# Mutating a minibinder against an RCK N-terminal domain

The starting design is a 63-residue, three-helix minibinder set against a largely helical face of an RCK N-terminal domain-containing protein from Chloroflexota.

Target: MLDSEETDNSMRETENSRRGPIYRARRALIVGCGETGAALATRLSDSGNIIKVLDLDPASFELLPPRRIETTRIVPVVGDGTREGDLRRASAHEVDVMIATTGTSPINILASQIGLHIIRVPKVLCLIEEEPIMEIYRSLGIHVISRLHLTVGTLFEETMS

Starting design: NEIIKEFVEALKEVRTTDDYIEVLREFLKKLKESENPENYKEFIAVVAEALKILEENKEEDEE

In silico complex, binder last:
């Protein structure tokens, strides 16, 4: 009387480790490898995506998990996000989404506009902190994100809950 | 706002970095010459910075 349950359990564990919402793997370019860009790259790579991270300063890539770099799940690229050639060298013309998340809103806006209007990236996210200009860039089709709005929104909800 | 609307429409036609530089130059001029340019202070600053970066990049590439 041999019990085949052990074999079935082993195969179910393999299948279960792959279960959950099925997302299509995205190819993403992150412009800026500061704290936000590095954390985003790490989290996206944990979800099965392929990430390129562009930064002027190669020391910034020390924020990235070394195993993800070694396995090419995150590919650091040294370059300037305000230059179309550098964005293309980081595969901007092949990605599904580009995220401009440097610490400088004018740089983020410029990179985002090159990505959206010139390279024609299908989806562009951009950190903009200046309230008066956010709606302008939203009207162009850029997904504008504000750290201040997110932080205040979360603090408000936690205060009122 | 007509100036902002014109800017948005012009950007939809941009295909190259040179196109973008020209749009930024024209739009920056219109903002500074408007009746109340102080109302556009933050936008002027962002556009001017973008134009400066793009022009410097172009000069370096053409050396």

Binder helix 1 rests on target I136 and L140, and the following loop puts V14 against target I118. From helix 2, Y20 hydrogen-bonds to target Q113. Helix 3 crosses the target's hydrophobic I133, I109 and L110, ending in salt bridges with its R83. Residues numbered above 63 always belong to the target.

All structures and binding effects here are computed estimates awaiting experimental confirmation. Each round mutates the baseline, the best design so far.

## V14→Q and Y20→F

Problem: Say whether V14→Q with Y20→F raises binding.

Solution: It doesn't; predicted binding falls sharply. Q14 leaves target I118 and only grazes H117. F20 still touches target Q113 but lacks the hydroxyl that bonded to it, and loses L110. Either loss could matter, and neither mutation is kept.

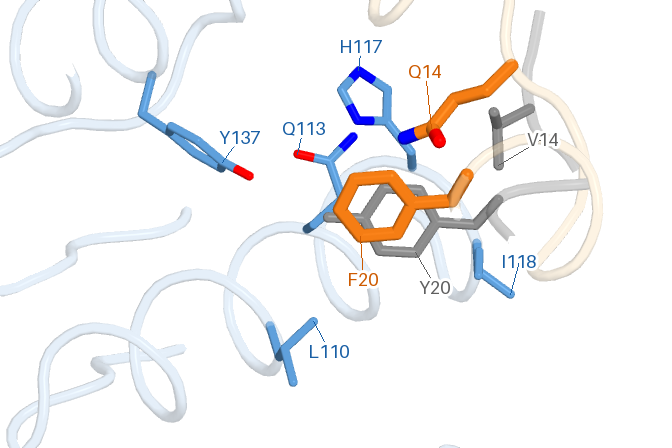
Y20→F and V14→Q near target L110, Q113 and I118, with old side chains gray, new ones orange and target residues blue. Dashes in these pictures mark polar contacts in a single prediction; the description keeps to bonds found in a majority of the models.

## V14→L and L54→Y

Problem: Imagine the baseline with only V14→L and L54→Y changed. How would its affinity compare?

Solution: Predicted affinity is much lower, so the baseline stays. V14 originally meets target I118, and L54 on helix 3 meets L110. Larger replacements may crowd these contacts, but the variant cannot be placed reliably.

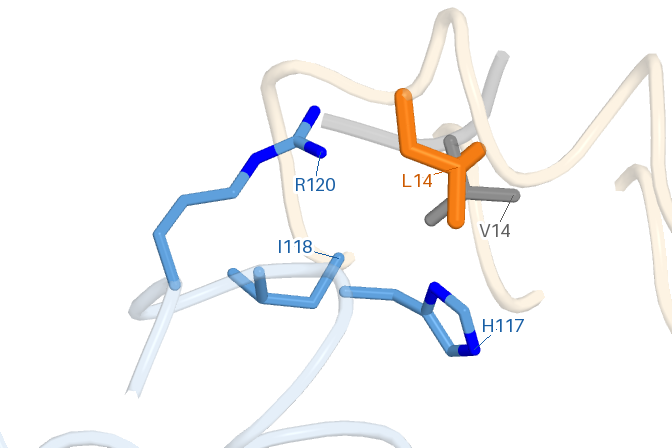
V14→L beside target H117, I118 and R120.

## V14→T and N57→Y

Problem: State how V14→T with N57→Y alters the interaction.

Solution: The modelled interaction is greatly diminished, and both are dropped. No dependable binding geometry emerges. Threonine may be too polar for target I118, or tyrosine may disrupt the hydrogen bonds that N57, late in helix 3, makes with target T82 and R83.

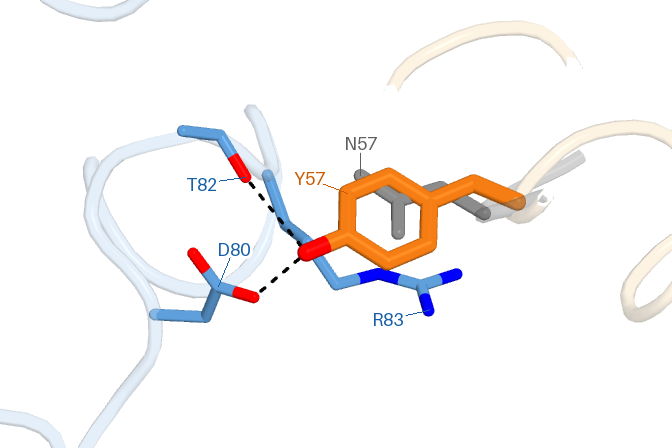
N57→Y beside target D80, T82 and R83.

## V8→I and V46→M

Problem: Would you expect V8→I with V46→M to help the binder engage?

Solution: Yes, it is predicted to help, and both join the baseline. On helix 1, I8 keeps target L140 and adds S139. On helix 3, M46 reaches beyond target I109 and I133 to P106, E130 and Y137. Fuller coverage of this mostly hydrophobic surface may explain the pair's gain.

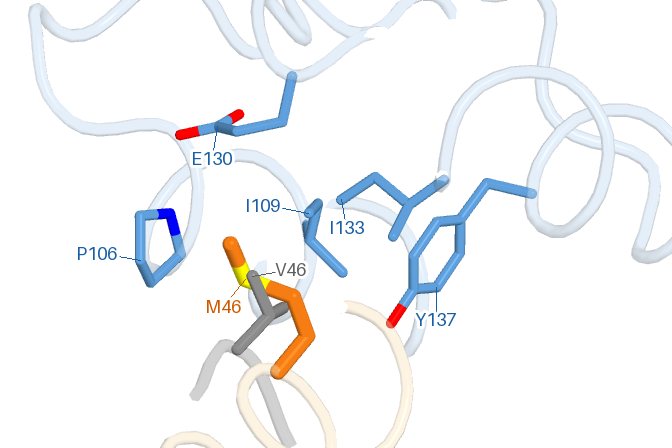
V46→M among target P106, I109, I133 and Y137.

## K12→N and V14→I

Problem: Does K12→N with V14→I tend to improve or spoil binding?

Solution: It is predicted to spoil it badly, and neither is kept. Binder positions 12 and 14 lose their backbone hydrogen bonds to target R120. Instead, N12 on helix 1 bonds to target H117, while I14 lies against H117 and I118. The loop may sit less favorably this way.

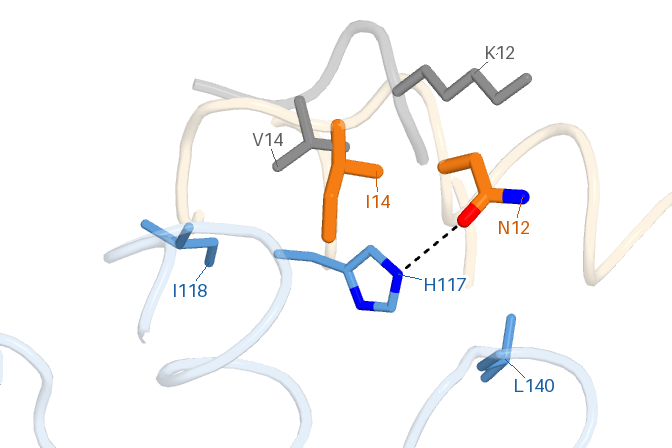
V14→I and K12→N near target H117 and I118.

## K12→N and N57→R

Problem: Say whether K12→N with N57→R raises binding.

Solution: It doesn't; predicted binding is flat, and the baseline stays. R57 keeps the bonds to target T82 and gains a salt bridge with D80, perhaps offset by repulsion from R83. N12 retains the backbone bond to target R120, and its tolerance here points to V14→I as the previous round's likelier problem.

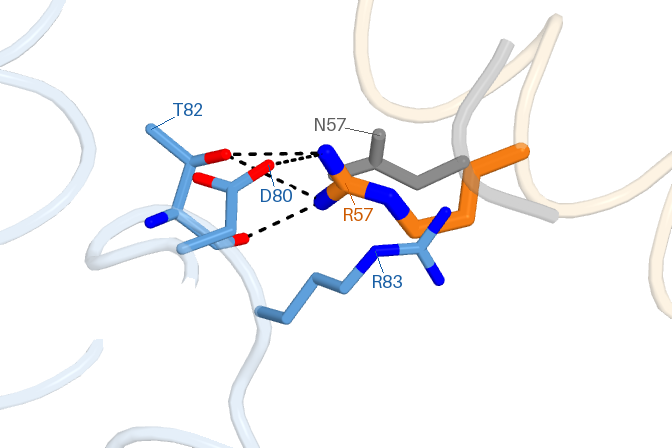
N57→R beside target D80, T82 and R83.

## T17→V and A50→E

Problem: Imagine adding only T17→V and A50→E. How would affinity compare?

Solution: Predicted affinity is higher, and both are carried forward. On helix 3, A50 hardly reached target L110, whereas E50 lies along I109 and hydrogen-bonds to Y137. V17 on helix 2 gives up a hydrogen bond to target E84. Glutamate's reach plausibly helps, though its contribution is not isolated.

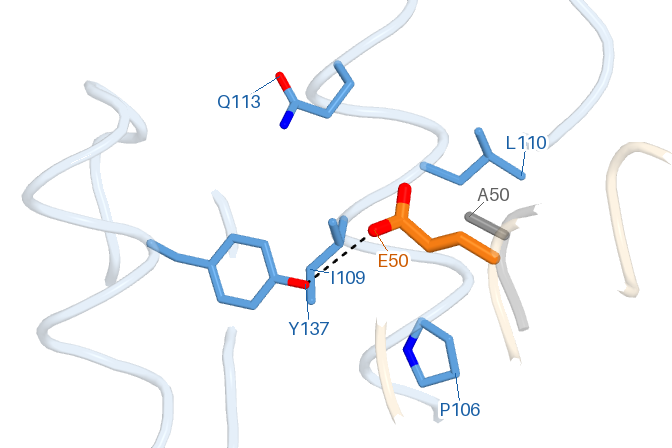
A50→E near target I109, L110 and Y137.

## E50→D and L54→M

Problem: State how E50→D with L54→M alters the interaction.

Solution: The computed interaction is essentially unaltered, so neither is adopted. The shorter D50 trades target I109 and Y137 for P106 and L110, bonding to the L110 backbone. Flexible, nonpolar M54 preserves leucine's contact with L110. The exchanges appear to balance.

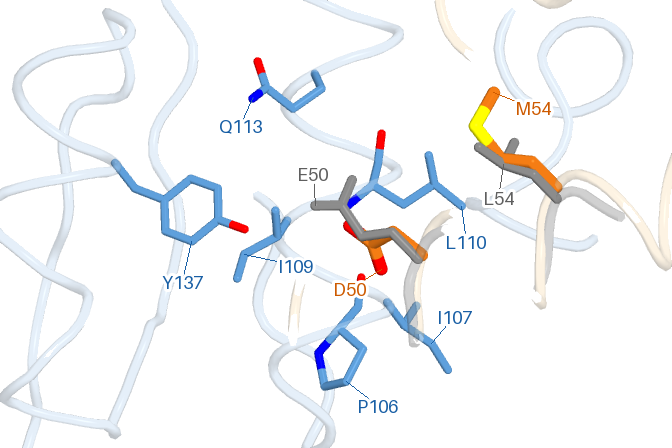
E50→D and L54→M near target P106, L110 and Y137.

## F43→R and E49→D

Problem: Would you expect F43→R with E49→D to help engagement?

Solution: No, it is expected to hinder it severely, and both are discarded. On baseline helix 3, F43 covers target I136 and Y137, and E49 touches P106. The variant's placement is uncertain, but burying arginine's charge in a hydrophobic patch could be costly.

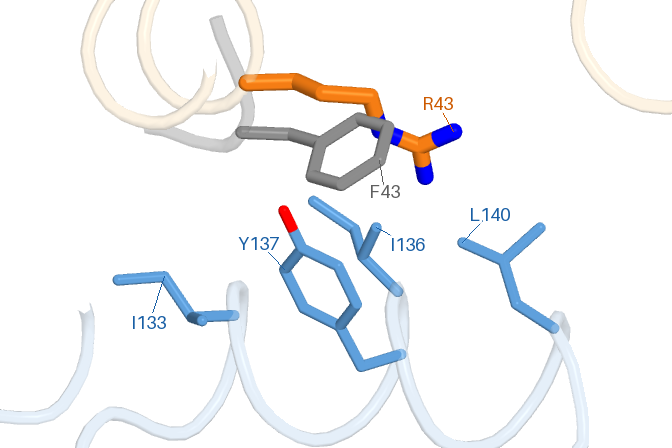
F43→R among target I133, I136 and Y137.

## I4→V and E50→R

Problem: Does I4→V with E50→R tend to improve or spoil binding?

Solution: It spoils predicted binding considerably, so the baseline stands. V4 on helix 1 settles against target I136, and R50 keeps I109 and the Y137 bond while adding L110. These contacts don't explain the drop. The charge reversal may matter, as may contacts lost elsewhere with target L140, H117 and P132.

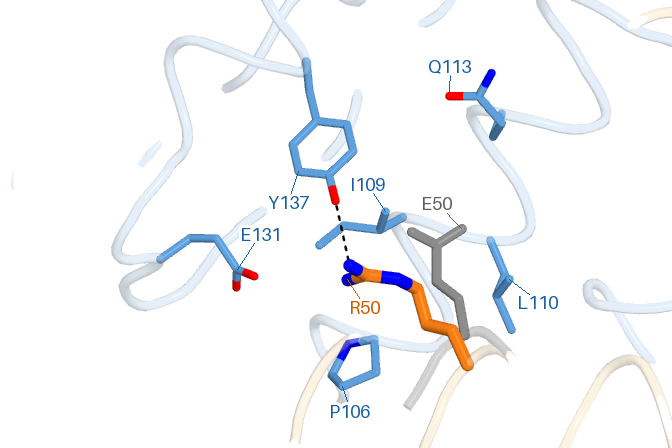
E50→R near target I109, L110 and Y137.

## E50→Y and N57→D

Problem: Say whether E50→Y with N57→D raises binding.

Solution: It doesn't; it lowers predicted binding steeply, and neither is kept. With no trustworthy pose, explanations are tentative. Tyrosine may be too bulky beside target I109 and Y137, and aspartate lacks the amide with which N57 can donate a hydrogen bond to target T82.

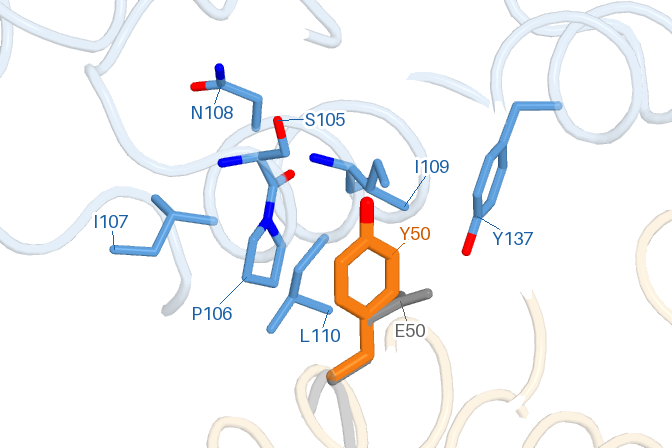
E50→Y laid onto the baseline's pose, near target I109, L110 and Y137.

## I8→Y and M46→A

Problem: Imagine a version differing only by I8→Y and M46→A. How would its affinity compare?

Solution: Predicted affinity is comparable, and the baseline stays. A46 retains target Y137 but loses S105, P106, I109 and I133. Y8 still meets target L140, now joined by binder I4. Either helix 1 compensates, or methionine's broad contact matters less than it appears.

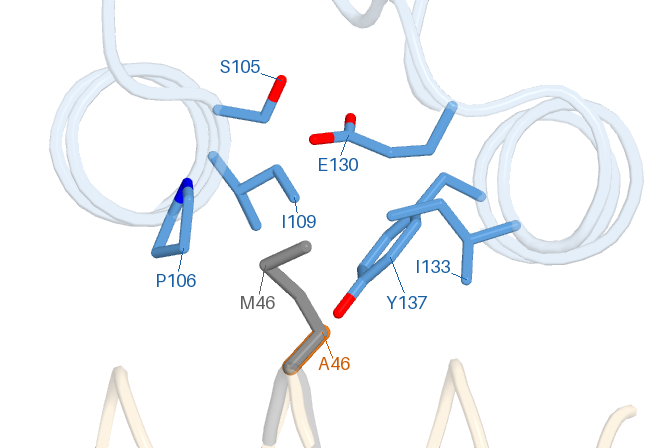
M46→A among target P106, I109, I133 and Y137.

## L11→V and M46→I

Problem: State how L11→V with M46→I alters the interaction.

Solution: The predicted interaction is enhanced, and both enter the baseline. V11 on helix 1 touches target L140 as well as H117, while binder F7 and I8 gain I136. I46 holds target S105, P106, I109 and I133, releasing Y137. Together, these branched side chains may seat the helices more snugly.

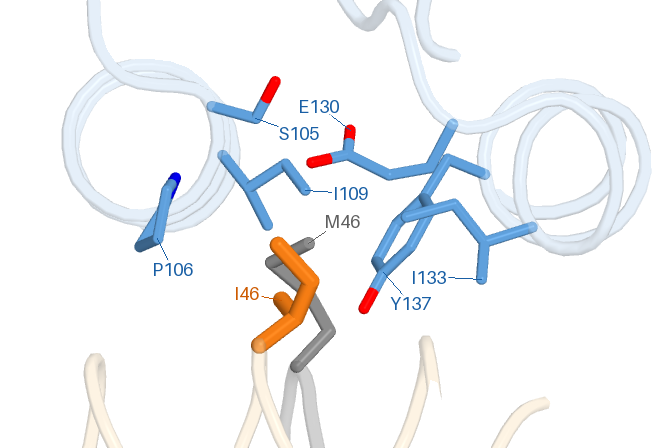
M46→I among target S105, P106, I109 and I133.

## F43→A and E50→D

Problem: Would you expect F43→A with E50→D to help engagement?

Solution: No, modelled engagement seems unaffected, and neither is adopted. A43 largely withdraws from target I133, I136 and Y137, while D50 keeps L110 and adds P106. The ring seems dispensable here, so its loss alone may not explain the F43→R round.

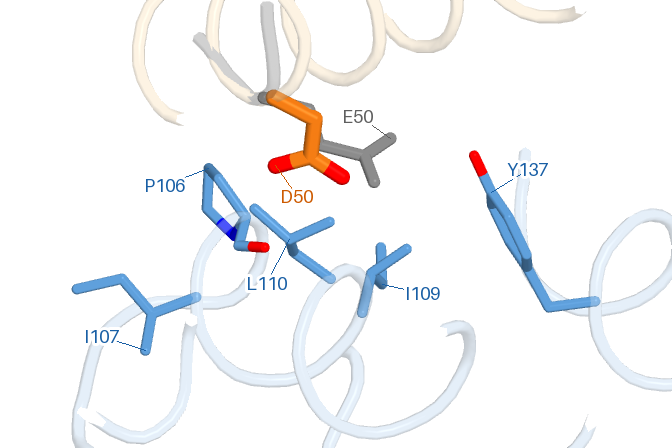
E50→D near target P106 and L110.

## Y20→H and F43→M

Problem: Does Y20→H with F43→M tend to improve or spoil binding?

Solution: It is predicted to spoil it greatly, and both are dropped. M43 keeps target I133 and I136 but not Y137. H20 loses target L110 and the Q113 hydrogen bond, just as F20 did. Since alanine was tolerated at 43, losing Y20 is the likelier cause.

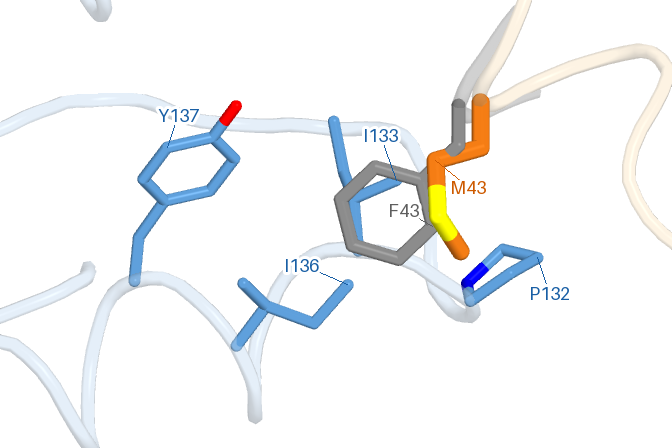
F43→M beside target I133, I136 and Y137.

## V17→S and I53→S

Problem: Say whether V17→S with I53→S raises binding.

Solution: It doesn't; computed binding falls, and the baseline stays. Binder position 17 remains at the fringe of target E84 and I118. On helix 3, small, polar S53 scarcely reaches target T82 and L110, which isoleucine covered, so lost packing probably contributes.

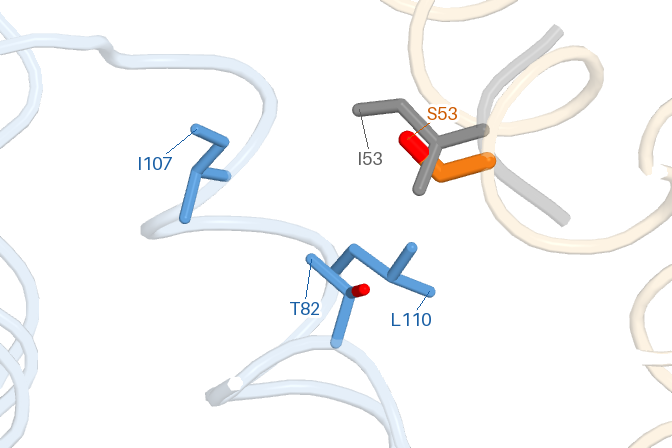
I53→S beside target T82, I107 and L110.

## E42→Y and E60→L

Problem: Imagine changing only E42→Y and E60→L. How would affinity compare?

Solution: Predicted affinity is roughly unchanged, and neither is kept. On helix 3, Y42 meets target E130 and P132 as glutamate did. L60 forfeits a salt bridge with target R83, perhaps cheaply because binder N57 and D61 still engage that arginine.

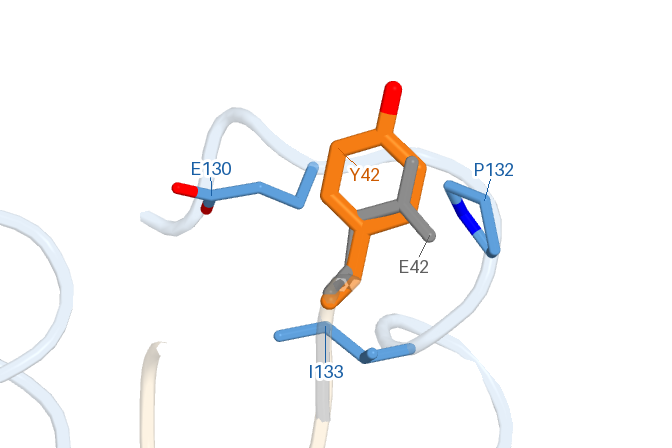
E42→Y beside target E130, P132 and I133.

## What this target wants

The best design carries V8→I, L11→V, T17→V, V46→I and A50→E. Its interface is confidently modelled, and it is predicted to bind far better than the start.

Final design: NEIIKEFIEAVKEVRTVDDYIEVLREFLKKLKESENPENYKEFIAIVAEELKILEENKEEDEE

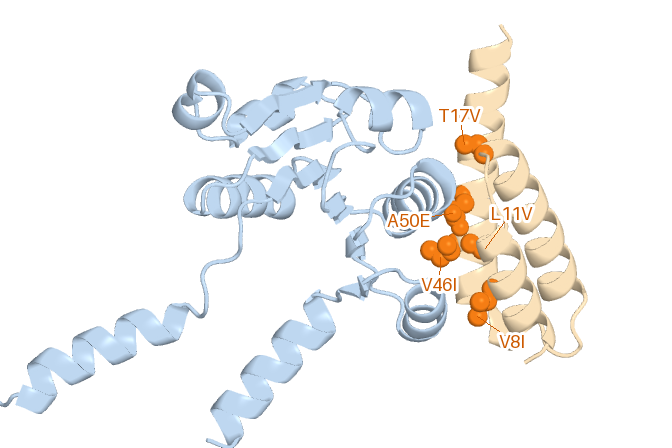
The final complex, with target pale blue, binder pale orange and side chains that differ from the start as orange spheres.

Because mutations came in pairs, individual preferences are inferences. The predictions favor branched hydrophobic binder residues: I8 and V11 against target L140, I46 against I109 and I133, and I53 against L110, beside leucine or methionine at 54. They also favor keeping V14 by target I118, Y20 bonded to Q113, an acidic side chain at binder position 50, and a hydrogen-bond donor at 57 for target T82. Binder positions 42 and 60 look more forgiving.

The predictions disfavor replacing binder V14 or Y20, arginine at 43 or 50, tyrosine at 50, 54 or 57, aspartate at 57, and serine at 53.